Q: A phenylalanine beside a proline marks a loop on the target, a molybdate ABC transporter substrate-binding protein from Acidobacteriaceae. An 83-residue minibinder lies across it.

Target sequence: MAAAADLQPVLPPLLSEFESRSGIHAEASYQSSATLATQIINGAPFDIFMAADMSFPQRVIAAGLSEETQPIAYARGTLVLWARNDSRFRTLSMDALKEPALRSLAIANPEHAPYGRAAQSALMHLGLYDALKPKLVIAENIAQAAQFVESGNADLGLISLTSALSPRLRTSGHYVPVPQDAYPPILQGLVIVKRPSGTQAAHRFLDLLASPEVVHQLQVAGLASPK

Starting binder: MTELKKKLAIVERFAEELAKATTDEERRRPYIKLTNAINELQSAATAEVQRKINELKEKLGVNSAELDHKEQIEILRIIIAEQ

In silico complex, binder last:
């Protein structure tokens, strides 16, 4: 399957559960949603595309590569401001973005990654984008943005809640939510891709994904219900 | 730098494996391995290396979301050789 980079800390246990229940091997690639959409349109052998927005899966539908007429919303994402525990940002707030001593802020690429688009929108809404633009560290995807701030390659990061709650980042840093009214909702959608081998395995995975146990598991991992 | 070169070699090996696959079923695992190897190489980049990658893409006028694996690998090869 093709999975948005914010799913990297979340999806592996779900794939293991699917394999256990079904006997079907499941494996994922993690990239920005735009990159995955382009790969699928160019013939990449993926069965399911789980995106971090609703627009990139729509491109796969528009290319005639899915039986769906609209993407299936599976989650709502949350953008957070994250800092290492050993940084100067011991008491973290959105005001950290205004500090003159801030040298670098990691975000995912706003053109390719829905979380990067949300980060750019939030900075513009808060009136901070022009001042922060020269300090941005632009990552390929949201997982790399998280890696930059966790490794100290950036002082702060605007990353996914899924990354902040991952085992590695949960213990190495702390976060505050970005105000939700500062960015458009991150409604995350999926599509099932037409394959010569058929779509039965993909539909079985979708059934698992919709189960109450997995919906709860996603919520604990930082992915709210789509509503 | 040596870590980046090692990871690039892994990427190139999986690209060769993918090129050998001839059916949809044969392409599945090599495609996933290649994509994940590229992701691991990108995750090993420093912010400075990533900045150089972004600058090269802009100079070439490419939308990085529209790059295939071959084009992604070529850009990575160029920047890693400069390190």

How certain are the effects of mutating the binder?

A: Every structure and outcome here is a prediction from a structural model, plausible but not verified by measurement.

Q: The first step pairs I32T with A45F. Ile32, in helix 2, rests on target Glu27, and loop residue Ala45 grazes target Gln144, Gln147 and Phe148. What happens?

A: Binding is predicted to weaken greatly, so the start remains the working design. No reliable pose emerges; perhaps phenylalanine crowds the target helix.

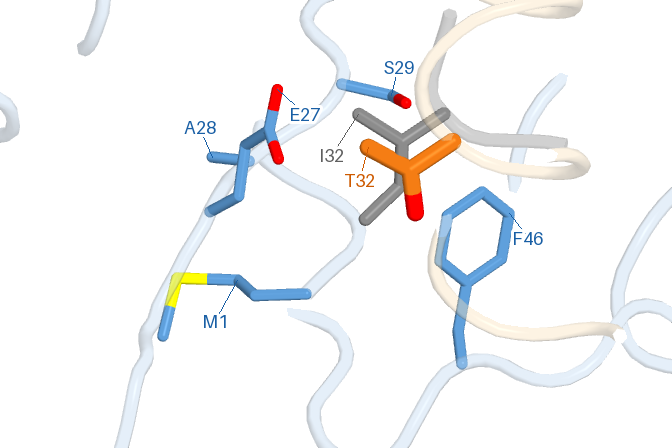
I32T, old side chain gray and new orange, with target Glu27, Ala28 and Ser29 in blue. In every panel, a dashed line is a polar contact in that particular model; only those that persist from model to model count as bonds in the text.

Q: What about I32T with S43R, where Ser43 skims target Gln147?

A: That comes out ahead in the prediction, and both are kept. Thr32 still meets Glu27, and its backbone hydrogen-bonds to target Ser29. Binder Asn39 and Gln42 gain bonds to target Gln8 and Gln31. Arg43 touches little, so the benefit may be indirect.

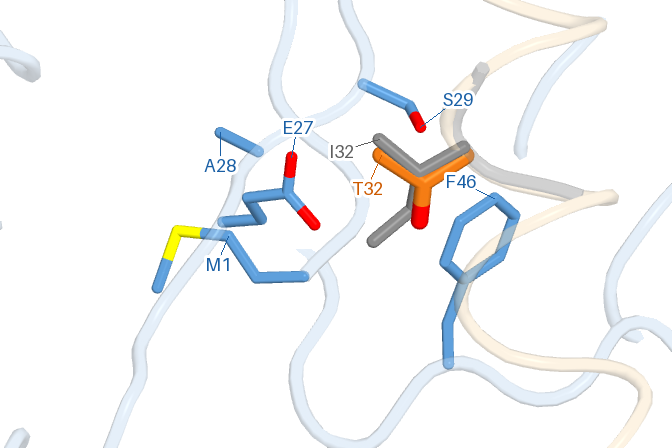
I32T with target Glu27, Ser29 and Phe46.

Q: Next are A47I and E66L. Ala47, in helix 3, lies on target Asn153 and bonds to it through the backbone; loop residue Glu66 brushes target Thr38.

A: This is expected to be a much weaker binder and is dropped. Without a dependable pose, contacts cannot say why.

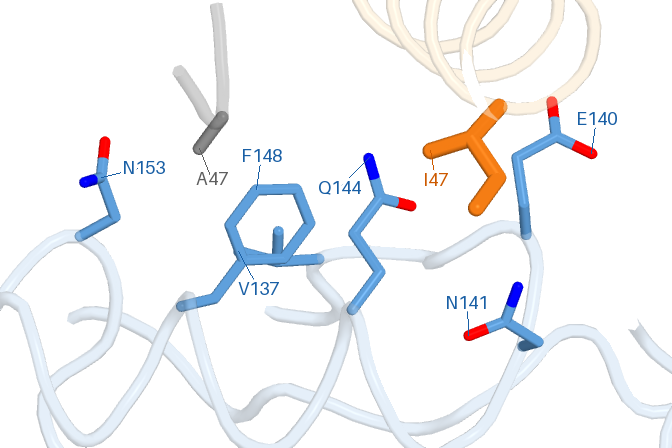
A47I laid onto the earlier pose, with target Val137, Phe148 and Asn153.

Q: And R43S with E66D? Arg43 grazes target Gln8, Ala143 and Gln147, and Glu66 still brushes Thr38.

A: The pair comes out behind in the prediction, so Arg43 and Glu66 stay. Both replacements make only faint contacts, which explain little.

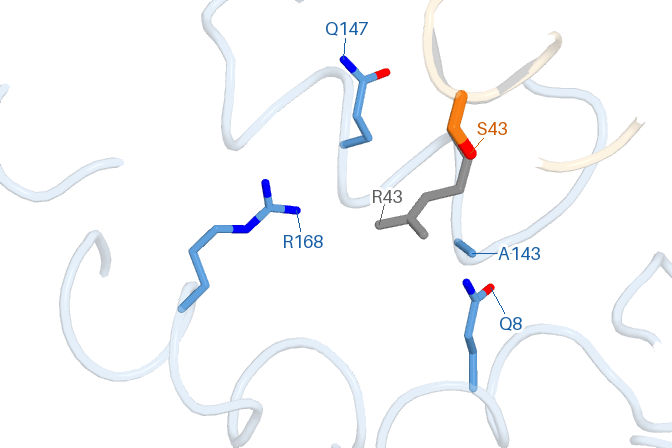
R43S with target Gln8, Ala143, Gln147 and Arg168.

Q: How do A45V and K57S fare? Ala45 skims target Gln144 and Phe148, while Lys57, in helix 3, forms a salt bridge with target Glu140.

A: They are predicted to be very harmful and are discarded. Again no trustworthy pose appears. Both steps that enlarge Ala45 end this way, hinting at limited room, though neither isolates it.

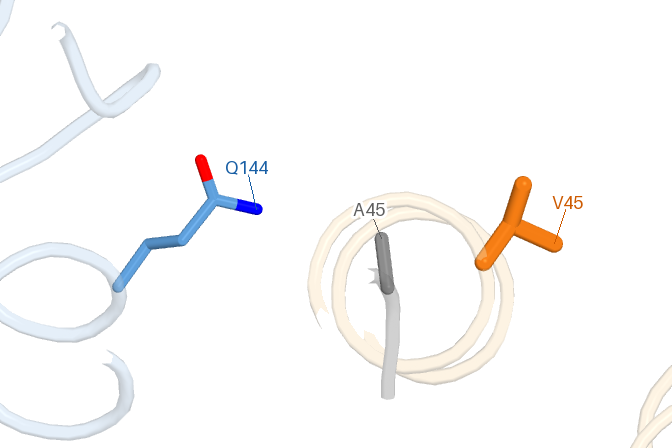
A45V beside target Gln144.

Q: Now R29H, K57Y and N63D. Arg29 and Lys57 form salt bridges with target Glu27 and Glu140, and loop residue Asn63 just reaches target His112.

A: The trio is predicted to strengthen binding and enters the working design. His29, Tyr57 and Asp63 hydrogen-bond to those respective partners, and binder Glu66 gains a bond to target Thr38. This wider network may outweigh the lost salt bridges.

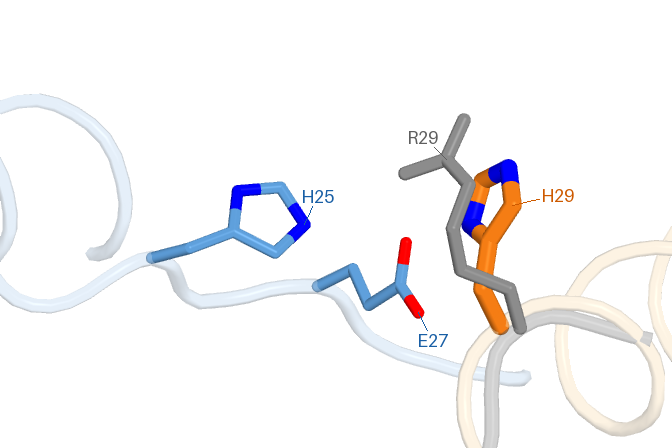
R29H with target His25 and Glu27.

Q: What of D24G, T46S and A47V? Asp24 pairs with target Arg195 and lies against Pro196. Thr46 grazes target Phe148 and Asn153, and Ala47 contacts target Val137 and Asn153.

A: They are predicted to be harmless, but bring no gain and are not kept. Val47 adds contact with Phe148, possibly offsetting the loss of Asp24's salt bridge.

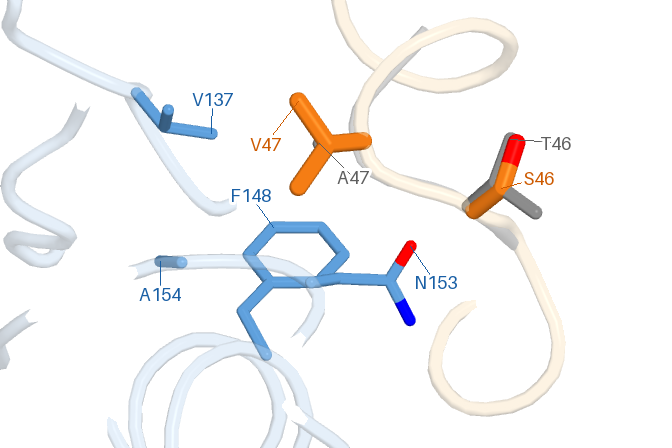
A47V and T46S with target Val137, Phe148 and Asn153.

Q: Then R28W, A47R and A65L? Arg28, in helix 2, has a salt bridge to target Asp47 and a hydrogen bond to Ser197. Binder Ala47 sits as before. Ala65 rests on target Ala34 and His112, its backbone bonding to Thr38.

A: This falls far behind in the prediction and is set aside. Trp28 hydrogen-bonds to Asp47 but cannot pair with its charge, Leu65 loses the Thr38 bond, and helix 3 loses bonds to target Ile138 and Glu140. Any of these could contribute.

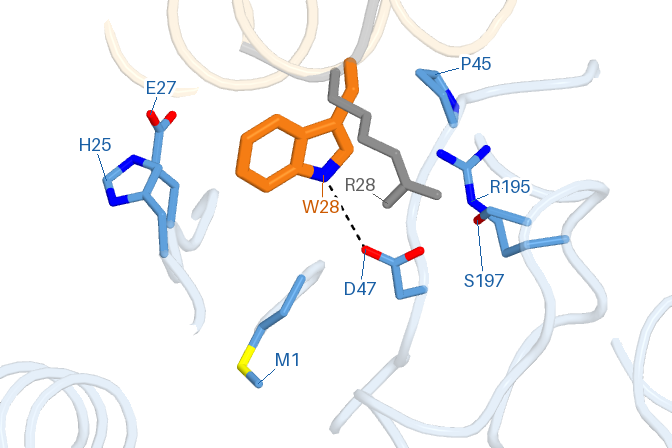
R28W with target His25, Glu27, Asp47 and Ser197.

Q: Consider D24G, R28P and Q42I. Asp24 and Arg28 hold their salt bridges, while Gln42 bonds to target Gln31 and Gln144 and leans on Glu140.

A: A far weaker binder is expected, so none is kept. Both salt bridges and the Gln31 bond vanish. Proline, lacking a backbone hydrogen-bond donor, may also disturb helix 2.

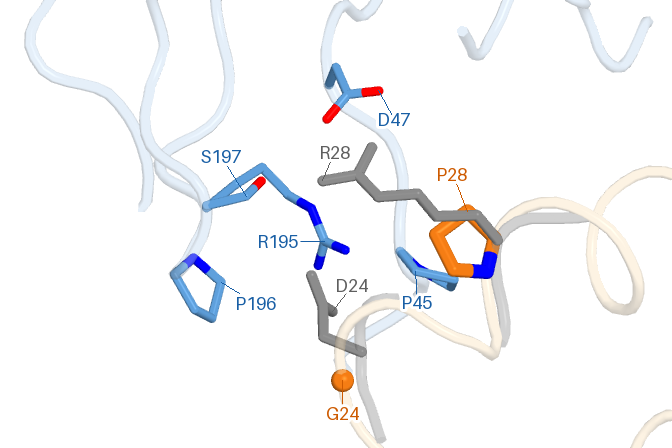
R28P and D24G with target Pro45, Asp47 and Arg195.

Q: What about R27D with Y31I? Arg27 bonds to the backbone of target Gly43 and lies on Pro45. Tyr31 covers target Gln39, Ala44, Pro45 and that loop phenylalanine, Phe46.

A: The pair is predicted to weaken binding and is dropped. Asp27 loses the Gly43 bond, Ile31 reaches only Pro45 and Phe46, and binder Asp24 loses its salt bridge. Thinner coverage of the loop is a plausible cause.

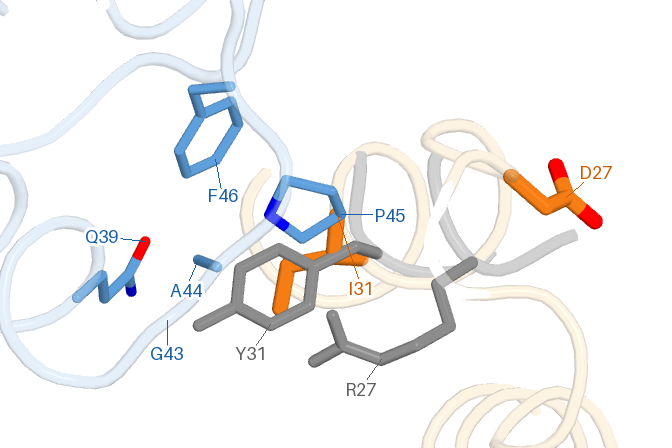
Y31I and R27D with target Gly43, Pro45 and Phe46.

Q: And H29R, L34T and E40D? His29 and Glu40 hydrogen-bond to target Glu27 and Gln8, while Leu34 has no lasting partner on the target.

A: The prediction is about level, and the working design stands. Arg29 only grazes Glu27, and the shorter Asp40 loses Gln8, suggesting neither bond is essential.

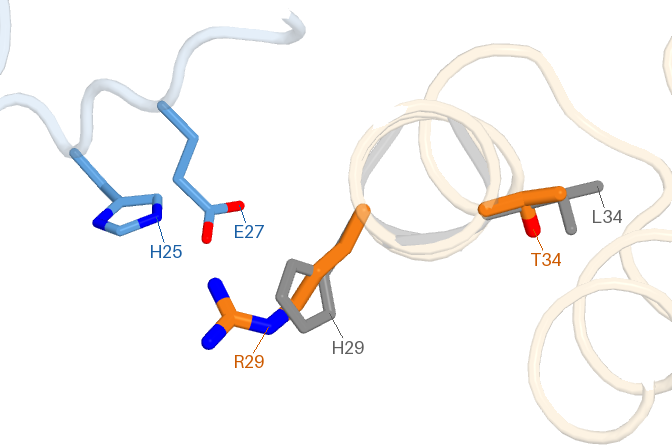
H29R and L34T with target His25 and Glu27.

Q: Next come R28K, N54L and Y57L. Arg28 pairs with target Asp47, Asn54 bonds to the backbone of target Ile138, and Tyr57 bonds to target Glu140.

A: Predicted binding hardly changes, and they are not adopted. Lys28 preserves the salt bridge, so charge may be what matters there. Leu54 settles against Ile138, whose backbone now bonds to binder Gln50, while Leu57 loses touch with the target.

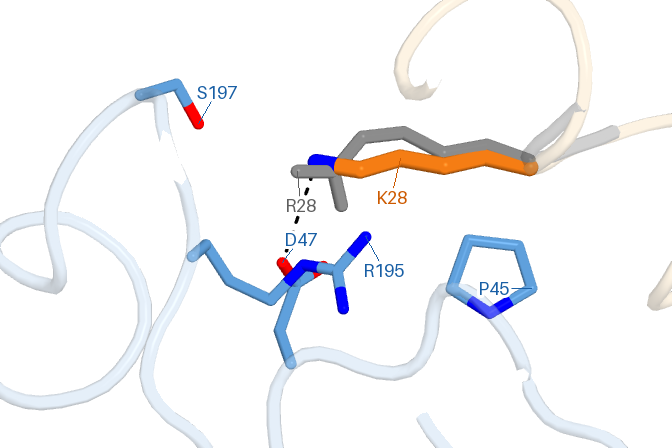
R28K with target Pro45, Asp47 and Arg195.

Q: How about R27D, I38V and Q72M? Arg27 holds target Gly43 and Pro45; Ile38 and Gln72 merely brush target Gln31.

A: These are predicted to be harmful and are left out. As with the earlier R27D, the Gly43 bond goes, along with binder Asp24's salt bridge. That points to Asp27, whose charge may unsettle nearby Asp24, though it never changes alone.

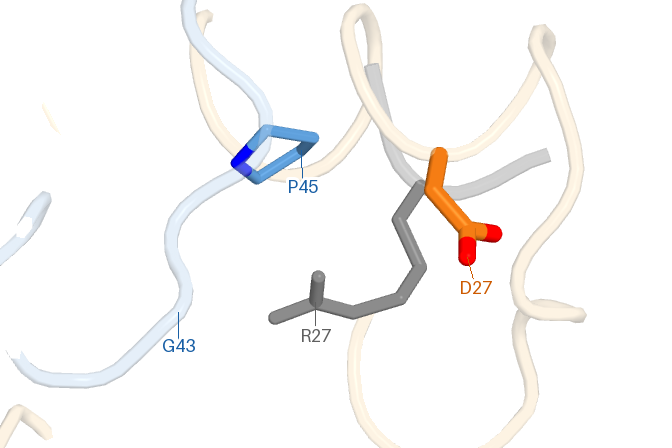
R27D with target Gly43 and Pro45.

Q: What follows from R28N, H29R and N54F? The old residues engage target Asp47, Glu27 and Ile138, respectively.

A: The variant is expected to be a weaker binder and is not kept. Asn28 bonds to target Arg195, Arg29 makes only light contact, and Phe54 trades a hydrogen bond for packing. Losing the Asp47 salt bridge is again a likely cost.

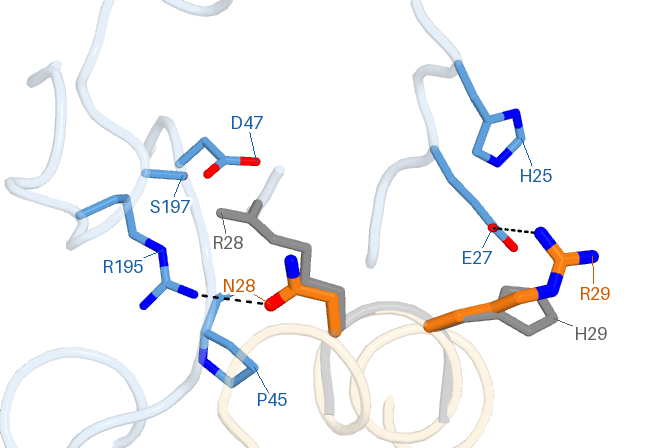
R28N and H29R with target Glu27, Asp47 and Arg195.

Q: And R28W, R43Y and Q50R? Arg28 has its salt bridge and Arg43 only glancing contacts. Gln50 bonds to target Glu140 and Gln144 and rests against Phe148.

A: They are predicted to weaken binding sharply and are discarded. Tyr43 bonds to target Gln8 and Arg50 pairs with Glu140, but Trp28 loses Asp47. The new contacts apparently cannot compensate, although the other two mutations may share the blame.

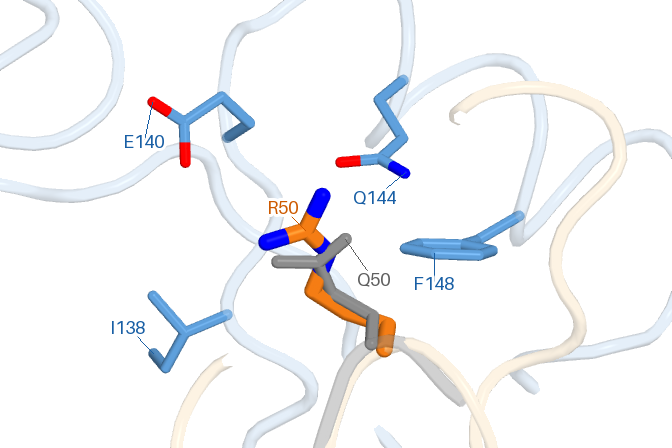
Q50R with target Glu140, Gln144 and Phe148.

Q: What about K5E, Y31W and A47V? Lys5, in helix 1, makes no steady contact. Tyr31 covers target Gln39 and the Phe46 loop, and Ala47 meets target Val137 and Asn153.

A: This comes out ahead in the prediction, and all three are kept. Trp31 still covers the loop and hydrogen-bonds to Gln39, Val47 adds target Phe148, and Glu5 stays uninvolved. Fuller coverage of two nonpolar patches may explain it, but no single mutation can be credited.

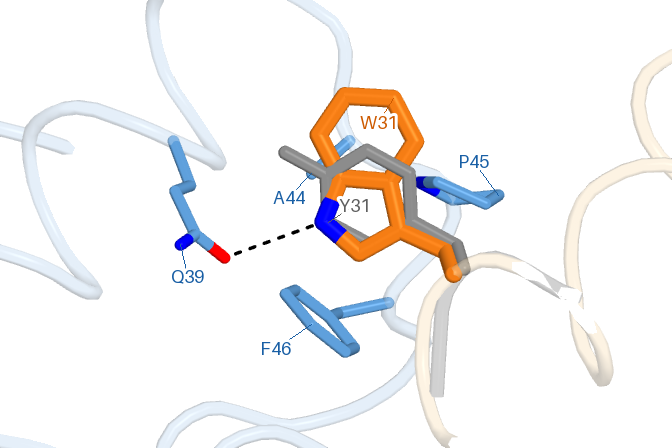
Y31W with target Gln39, Ala44, Pro45 and Phe46.

Q: Which design is best overall?

A: That one, carrying K5E, R29H, Y31W, I32T, S43R, A47V, K57Y and N63D. It is expected to be a much stronger binder than the start, with a confidently modelled interface.

Final binder: MTELEKKLAIVERFAEELAKATTDEERRHPWTKLTNAINELQRAATVEVQRKINELYEKLGVDSAELDHKEQIEILRIIIAEQ

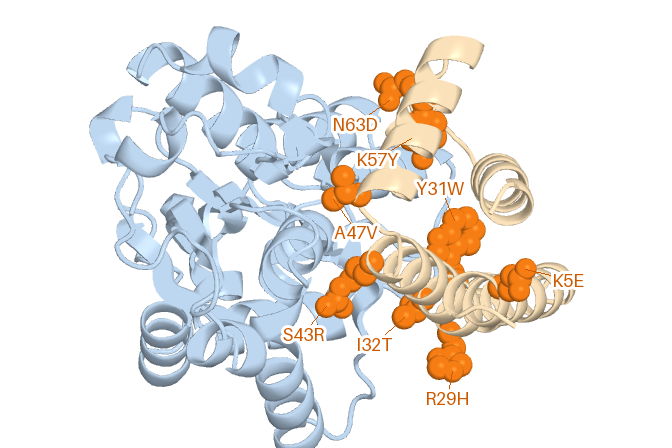
The final complex, target pale blue and binder pale orange, with mutated side chains as orange spheres.

Q: So what does this target want from a binder?

A: The mutations come in groups, so the lessons are inferences. In helix 2, the predictions favor a positive charge at 28 facing target Asp47, arginine at 27 reaching the backbone of target Gly43, and a large aromatic at 31 over target Pro45 and Phe46. Polar residues at 29 and 32 suit the target strand carrying Glu27 and Ser29, and arginine appears preferable to serine at 43.

In helix 3, they favor alanine or valine at 47 against target Val137 and Asn153, and glutamine at 50 between target Glu140 and Gln144; positions 54 and 57 seem more forgiving. In the following loop, Asp63 and the small Ala65 fit against target His112.

They argue against enlarging binder Ala45, placing an acid at 27, or removing the positive charge at 28.